Interviewer: The target is a toxin from Gammaproteobacteria, possibly a single domain of it: MEGDGNDQLIAASFSKFSLLNGNTGNDIIILGGYQNHFKGGNGIDSFLINNNVIDCYIDDISQEDNIVLGDIDWNKLWFERSGYDLKISHIRFPQNTGEQATFEHIGSTTFTDYFNGNQAKIVYRND

The starting minibinder is: QSLINQLIELYIKFLSKGGKSKSTQYEFEKKAYKFPPDSEEFKQYLIELDALIDKIIEEEENQ

Predicted starting complex, target first:
Amino acid sequence: MEGDGNDQLIAASFSKFSLLNGNTGNDIIILGGYQNHFKGGNGIDSFLINNNVIDCYIDDISQEDNIVLGDIDWNKLWFERSGYDLKISHIRFPQNTGEQATFEHIGSTTFTDYFNGNQAKIVYRND
Amino acid sequence: QSLINQLIELYIKFLSKGGKSKSTQYEFEKKAYKFPPDSEEFKQYLIELDALIDKIIEEEENQ
């Protein structure tokens, strides 16, 4: 469990089935890994989606938060609604050469209840 | 780019108002990337897309 204050939480690309919580404060949460659940907690939090995301969930998105899309081509993104949830999907490429480097994979991030009064701002950044 | 951010805002606006039509949602998203994102064609497409979204929203409000 991460401490209080303005934190920077980084999920490693190998993280699985974990819950990461920013608690209080305005946190920067760099998403990643497989089947990870994230909570920003109180405060204004930023959730950064990048190529390392395989399957992530944000359980407590709020309208004051930010969702930041970076390190992903804009034409390899798409957005879906399921009930009140927002799902942001992207085509991910392995960053290093290997057996997996020849396959396109789909990464996804689900923001629970996004459309139920929790519409955080989405910002695309092209670094 | 700011135009890409405007496109994303339109996608979210559509999903928030027109979540009942899956085929229209995919048509929106797939057509957007046929144009370079800093082009006049992209900008014109955003104008047309915004008008289409407004039409869908108005029809739903009249039901």

Designer: All structures and changes in binding here are predicted rather than measured.

Interviewer: The first candidate changes the binder's asparagine 5 to phenylalanine, leucine 15 to tyrosine, glutamine 25 to phenylalanine and alanine 32 to phenylalanine. What do the originals touch?

Designer: In helix 1, Asn5 hydrogen-bonds to the target's Tyr124 backbone, while Leu15 rests against its Phe79, Glu80, Arg81 and Phe115. In helix 2, Gln25 bonds to the target's Phe79 backbone and Ala32 grazes its Trp74. Predicted affinity falls sharply, with no reliable pose. Four new rings may crowd the interface.

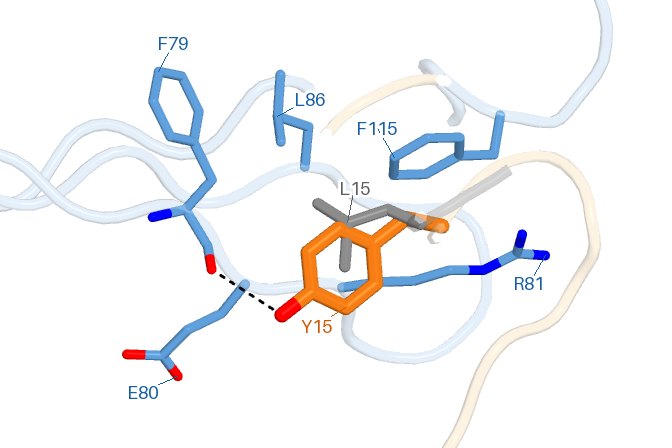
Leucine 15 to tyrosine near the target's Phe79 and Arg81, with the old side chain gray, the new orange and target residues blue. These views use one predicted model apiece and draw its polar contacts as dashes; the discussion ignores those that don't recur across predictions.

Interviewer: What about leucine 15 to tryptophan alone?

Designer: Besides those packing contacts, Leu15 makes a backbone hydrogen bond to the target's Arg81. The candidate comes out far behind in the prediction. No convincing complex forms, perhaps because tryptophan fits this site poorly.

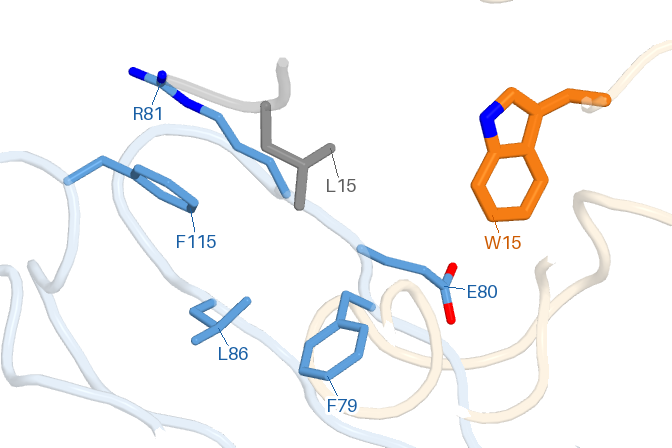
Leucine 15 to tryptophan, overlaid on the earlier pose, near the target's Phe79 and Phe115.

Interviewer: And tyrosine 33 to phenylalanine, phenylalanine 35 to glutamine, proline 37 to alanine and phenylalanine 42 to tyrosine?

Designer: Tyr33 in helix 2, Pro37 in the following loop and Phe42 in helix 3 all contact the target's Trp74, which the loop's Phe35 only brushes. The predicted effect is strongly negative. The pose becomes uncertain, and no single change can be blamed.

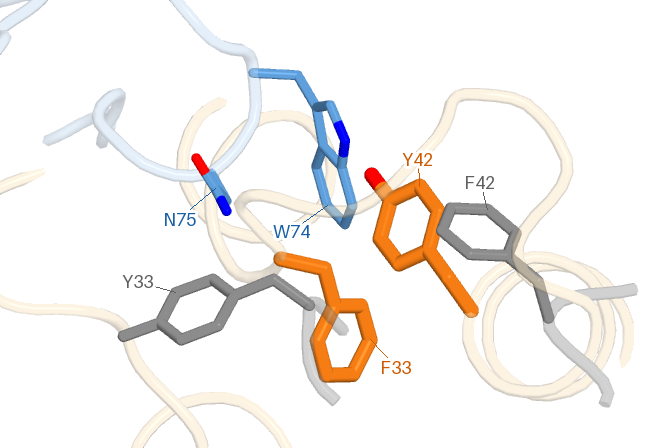
Tyrosine 33 to phenylalanine and phenylalanine 42 to tyrosine beside the target's Trp74 and Asn75.

Interviewer: Tyrosine 33 to arginine?

Designer: Tyr33 lies against the target's Trp74 and Asn75. Predicted affinity holds about level, so the reference, our best design so far, remains the starting one. Arginine keeps only the Asn75 contact, suggesting the ring is dispensable.

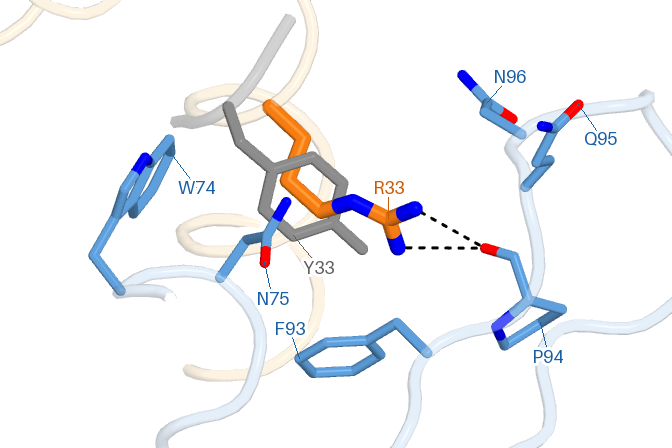
Tyrosine 33 to arginine near the target's Trp74 and Asn75, with the old binder overlaid on the new pose.

Interviewer: How about isoleucine 4 to tryptophan, phenylalanine 35 to tyrosine and proline 37 to isoleucine?

Designer: Ile4, early in helix 1, touches the target's Trp74 and Tyr124, and the loop residues border Trp74. The prediction is essentially a tie, so the reference stays. Tryptophan keeps both partners, while neither loop replacement holds a contact. That loop may contribute little.

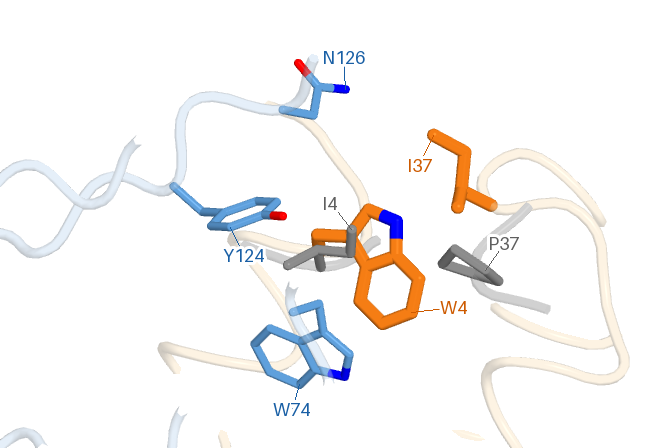
Isoleucine 4 to tryptophan and proline 37 to isoleucine near the target's Trp74 and Tyr124.

Interviewer: Isoleucine 4 to threonine, leucine 15 to tryptophan and phenylalanine 35 to leucine?

Designer: Ile4 and Phe35 adjoin the target's Trp74, and Leu15 covers its Phe79 and Phe115. This candidate underperforms in silico and lacks a dependable pose. Tryptophan 15 is the suspect, given its effect alone.

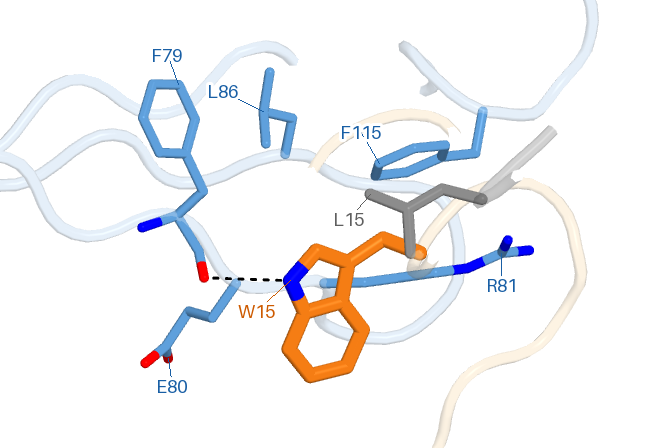
Leucine 15 to tryptophan near the target's Phe79, Arg81 and Phe115.

Interviewer: What does leucine 7 to phenylalanine do?

Designer: Leu7, in helix 1, leans on the target's Trp74. Predicted affinity rises, and this becomes the reference. Phenylalanine keeps that contact, and the binder's Tyr11 and Tyr33 gain hydrogen bonds to the target backbone at Phe79 and Leu77, respectively. Ring against ring may seat the binder better.

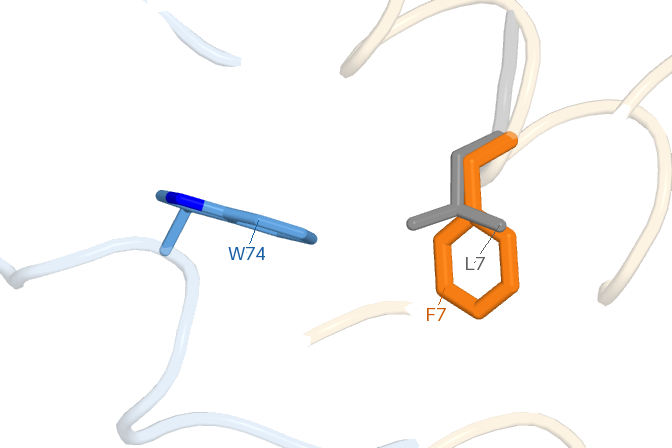
Leucine 7 to phenylalanine beside the target's Trp74.

Interviewer: Lysine 22 to proline?

Designer: Lys22, in helix 2, has no lasting target contact. The candidate is inferior by the score. Proline just reaches the target's Phe79 and Glu80, and the binder's Tyr11 loses its hydrogen bond. A stiffer backbone might shift the helix.

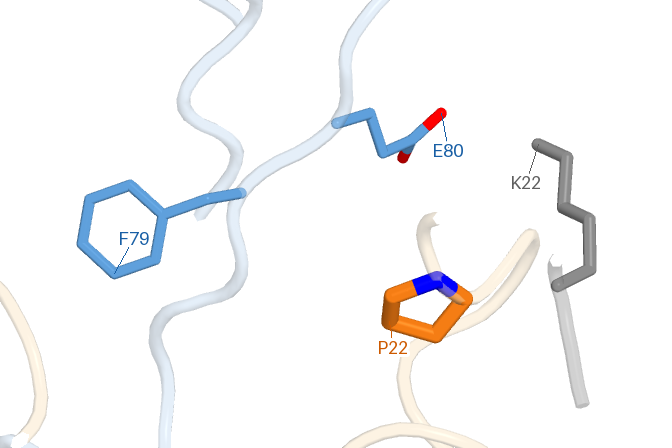
Lysine 22 to proline near the target's Phe79 and Glu80.

Interviewer: And alanine 32 to phenylalanine by itself?

Designer: Ala32 now nestles against the target's Trp74. The predicted effect is negative. The ring also reaches the target's Leu77 and Trp78, but the binder's Tyr33 loses Trp74, so added bulk seems to displace a neighbor.

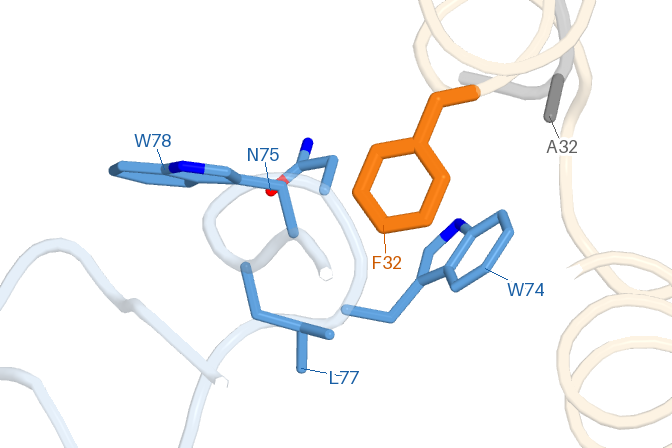
Alanine 32 to phenylalanine among the target's Trp74, Leu77 and Trp78.

Interviewer: Isoleucine 8 to phenylalanine, leucine 15 to tryptophan and tyrosine 33 to isoleucine?

Designer: Ile8, in helix 1, contacts the target's Phe79 and Ile122. Leu15 shares Phe79, and Tyr33 bonds to the target's Leu77 backbone. Predicted affinity falls steeply, with no trustworthy pose. Tryptophan 15 could account for that, so we learn little about the others.

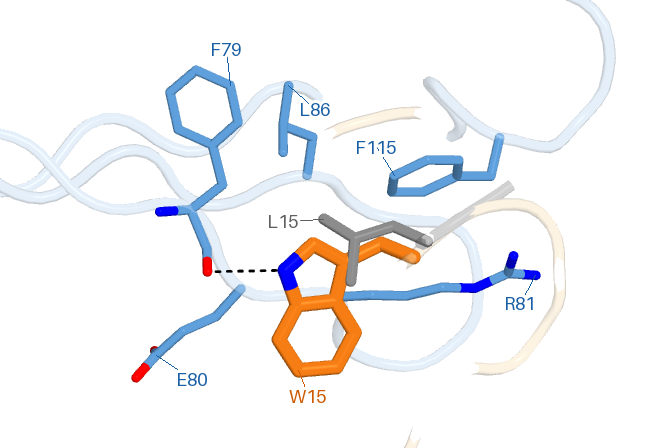
Leucine 15 to tryptophan near the target's Phe79, Leu86 and Phe115.

Interviewer: What about alanine 32 to leucine?

Designer: Alanine's only partner is the target's Trp74. The candidate comes out behind in the prediction. Leucine touches Trp74 too, but the binder's Tyr33 loses both that contact and its hydrogen bond. As with phenylalanine, space appears limiting.

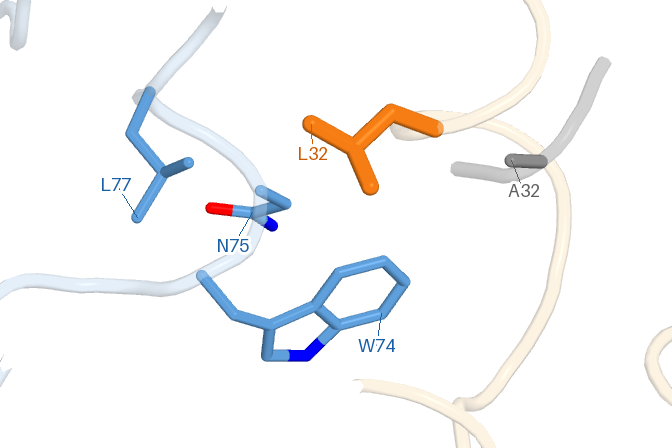
Alanine 32 to leucine near the target's Trp74 and Leu77.

Interviewer: Leucine 15 to methionine?

Designer: Leu15 spans the target's Phe79, Glu80, Arg81 and Phe115. The candidate underperforms badly in silico. Methionine holds no stable contact, and the binder's Ser16 loses its backbone bond to Arg81. Leucine's branched shape probably matters beyond its hydrophobicity.

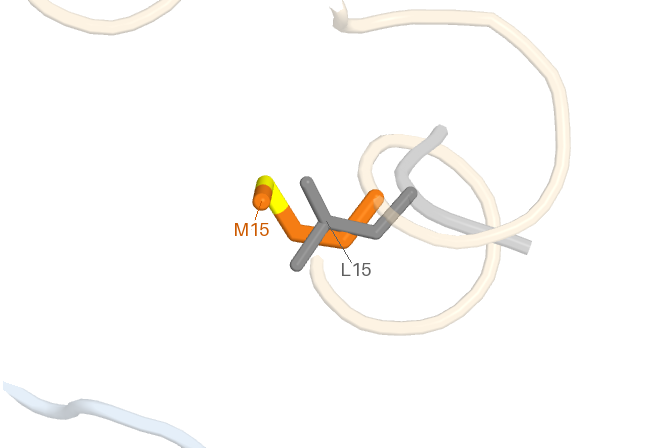
Leucine 15 to methionine, with the old binder overlaid on the new pose and no target residue near enough to draw.

Interviewer: Asparagine 5 to methionine, tyrosine 11 to phenylalanine, lysine 22 to arginine and tyrosine 33 to asparagine?

Designer: Asn5, Tyr11 (also in helix 1) and Tyr33 bond to the target backbone at Tyr124, Phe79 and Leu77, respectively, while Lys22 is free. Predicted affinity falls. Some packing survives, but all three hydrogen bonds vanish, which may explain the drop.

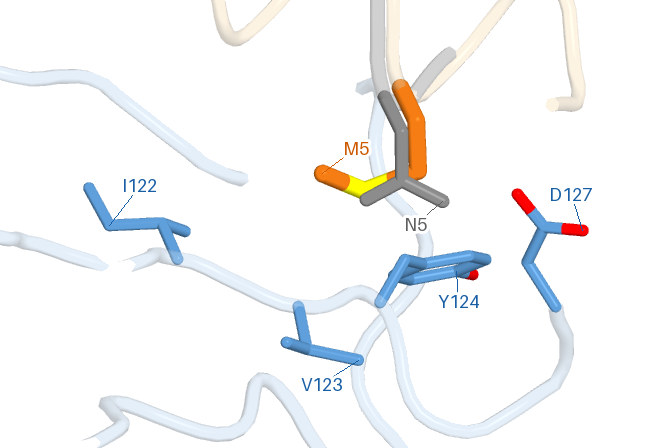
Asparagine 5 to methionine near the target's Val123 and Tyr124.

Interviewer: And asparagine 5 to tyrosine?

Designer: Asn5 both touches and hydrogen-bonds to the target's Tyr124. By the score, this candidate is inferior. Tyrosine keeps both interactions and adds the target's Val123, so the contacts don't explain the result.

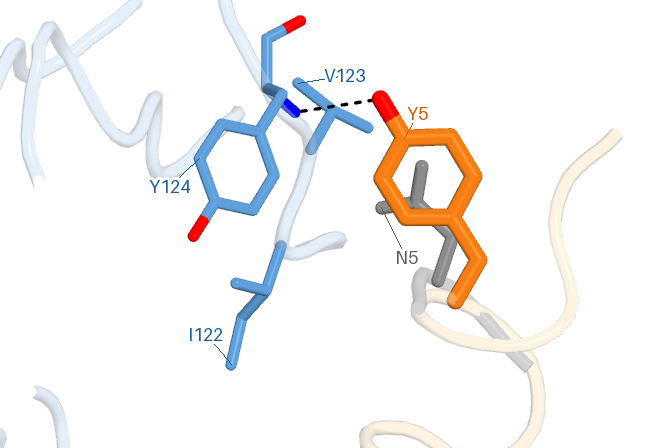
Asparagine 5 to tyrosine beside the target's Ile122, Val123 and Tyr124.

Interviewer: Serine 16 to alanine, serine 23 to lysine and glutamate 29 to methionine?

Designer: Ser16, in helix 1, touches the target's Phe115 and bonds through its backbone to Arg81. In helix 2, Ser23 is free and Glu29 meets the target's Trp78. The candidate outperforms in silico and becomes the reference. Alanine preserves serine's contacts, lysine makes no steady ones, and methionine reaches the target's Trp78 and Phe79. Nonpolar side chains plausibly suit these aromatic surfaces, though no change is tested alone.

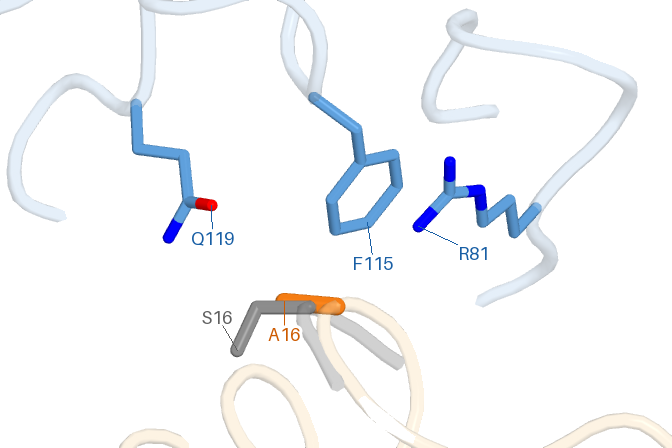
Serine 16 to alanine near the target's Arg81 and Phe115, with the old binder overlaid on the new pose.

Interviewer: Glutamate 9 to asparagine, tyrosine 11 to isoleucine, phenylalanine 28 to tryptophan and tyrosine 33 to glutamate?

Designer: Glu9 in helix 1 and Phe28 in helix 2 have no regular partners. Tyr11 contacts the target's Phe79, and Tyr33 its Trp74, Asn75, Leu77 and Phe93. The predicted effect is positive, so all four carry forward. Isoleucine keeps Phe79, glutamate touches Trp74 and hydrogen-bonds to Asn75, asparagine skims the target's Ile122, and tryptophan stays unengaged. The binder's Ile8 and Ile12 also gain contacts while a few others lapse, so the group may resettle the interface.

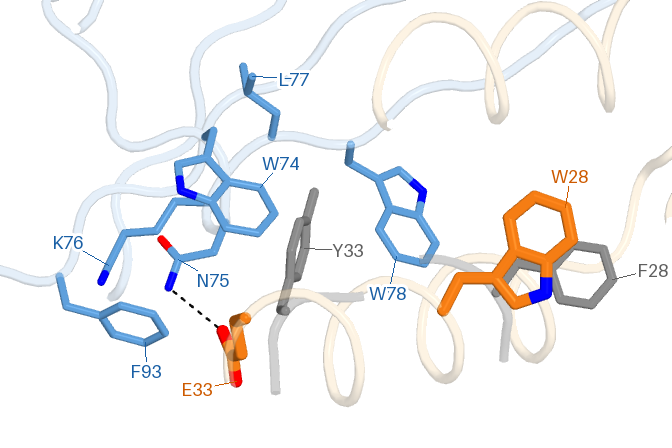
Tyrosine 33 to glutamate and phenylalanine 28 to tryptophan near the target's Trp74, Asn75 and Trp78.

Interviewer: Phenylalanine 7 to valine, isoleucine 12 to valine, leucine 15 to serine and alanine 32 to methionine?

Designer: Phe7 and Ala32 meet the target's Trp74. Ile12, in helix 1, contacts its Phe79, Leu86, Tyr114 and Ile122, next to Leu15's patch. Predicted affinity falls a long way. Methionine retains Trp74, but valine 7 loses it, valine 12 loses Leu86 and Tyr114, and serine keeps only Phe79. The shorter side chains probably leave hydrophobic surface uncovered.

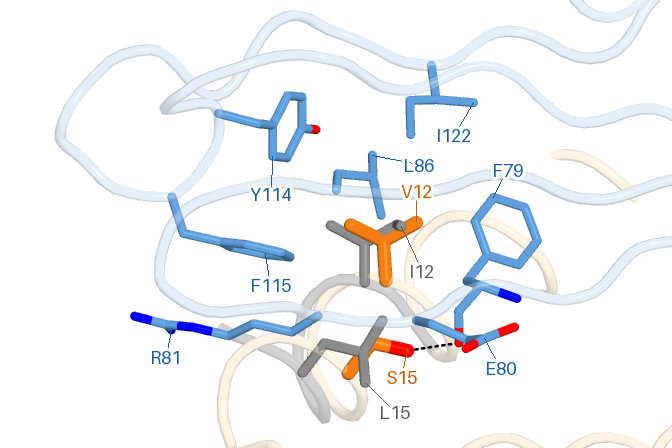
Isoleucine 12 to valine and leucine 15 to serine near the target's Phe79, Leu86 and Phe115.

Interviewer: Asparagine 5 to leucine, isoleucine 11 to tryptophan and leucine 15 to tyrosine?

Designer: Asn5 now bonds to the target backbone at Ile122 and Tyr124, while Ile11 and Leu15 share its Phe79. The candidate comes out behind in the prediction. Both new rings keep the old contacts, and tyrosine adds a bond to Phe79's backbone. However, leucine 5 cannot replace asparagine's hydrogen bonds, and the binder's Glu33 loses the target's Trp74 and Asn75. Those losses may outweigh the gains.

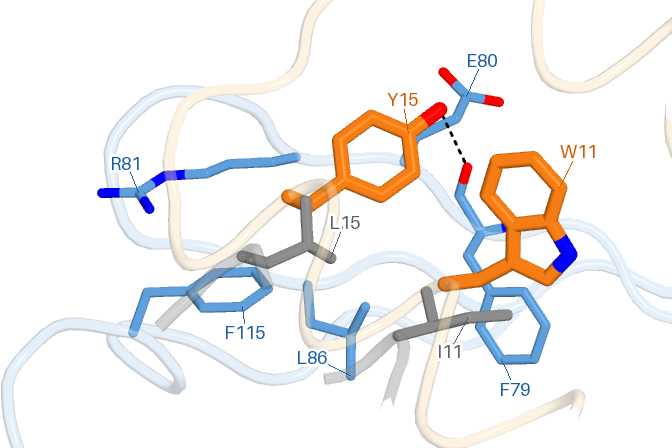
Leucine 15 to tyrosine and isoleucine 11 to tryptophan near the target's Phe79 and Phe115.

Interviewer: Which design is best overall?

Designer: The one combining Phe7, Asn9, Ile11, Ala16, Lys23, Trp28, Met29 and Glu33. It is far superior to the start by the score, with a confidently predicted interface: QSLINQFINLIIKFLAKGGKSKKTQYEWMKKAEKFPPDSEEFKQYLIELDALIDKIIEEEENQ

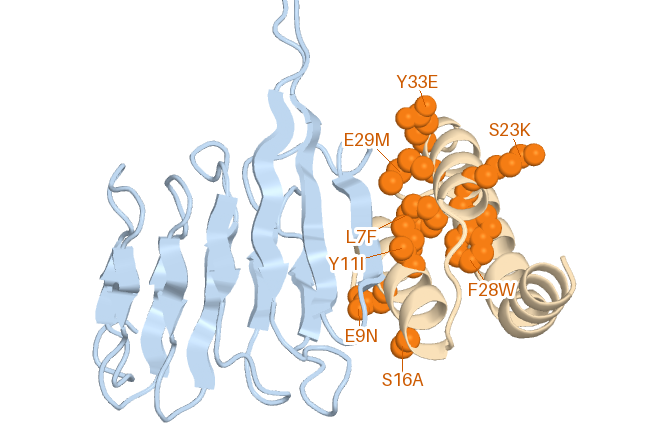
The final complex, with the target pale blue, the binder pale orange and changed side chains as orange spheres.

Interviewer: What does this target want from a binder?

Designer: The predictions favor a hydrophobic face on helix 1: Ile4 and an aromatic Phe7 against the target's Trp74, Ile8, Ile11 and Ile12 around its Phe79, and Leu15 and Ala16 by its Arg81 and Phe115. They also favor compact, polar Asn5 bonding to the target's strand at Ile122 and Tyr124.

On helix 2, the best model has Lys22 forming a salt bridge with the target's Glu80, Gln25 bonding to its Phe79 backbone, Tyr26 on its Trp78, and Met29, Ala32 and Glu33 around its Trp74. Position 33 tolerates long polar side chains.

The predictions argue against replacing Leu15 or Asn5, enlarging Ala32, or putting proline at 22. Here, extra contacts from a bigger side chain don't guarantee better predicted binding.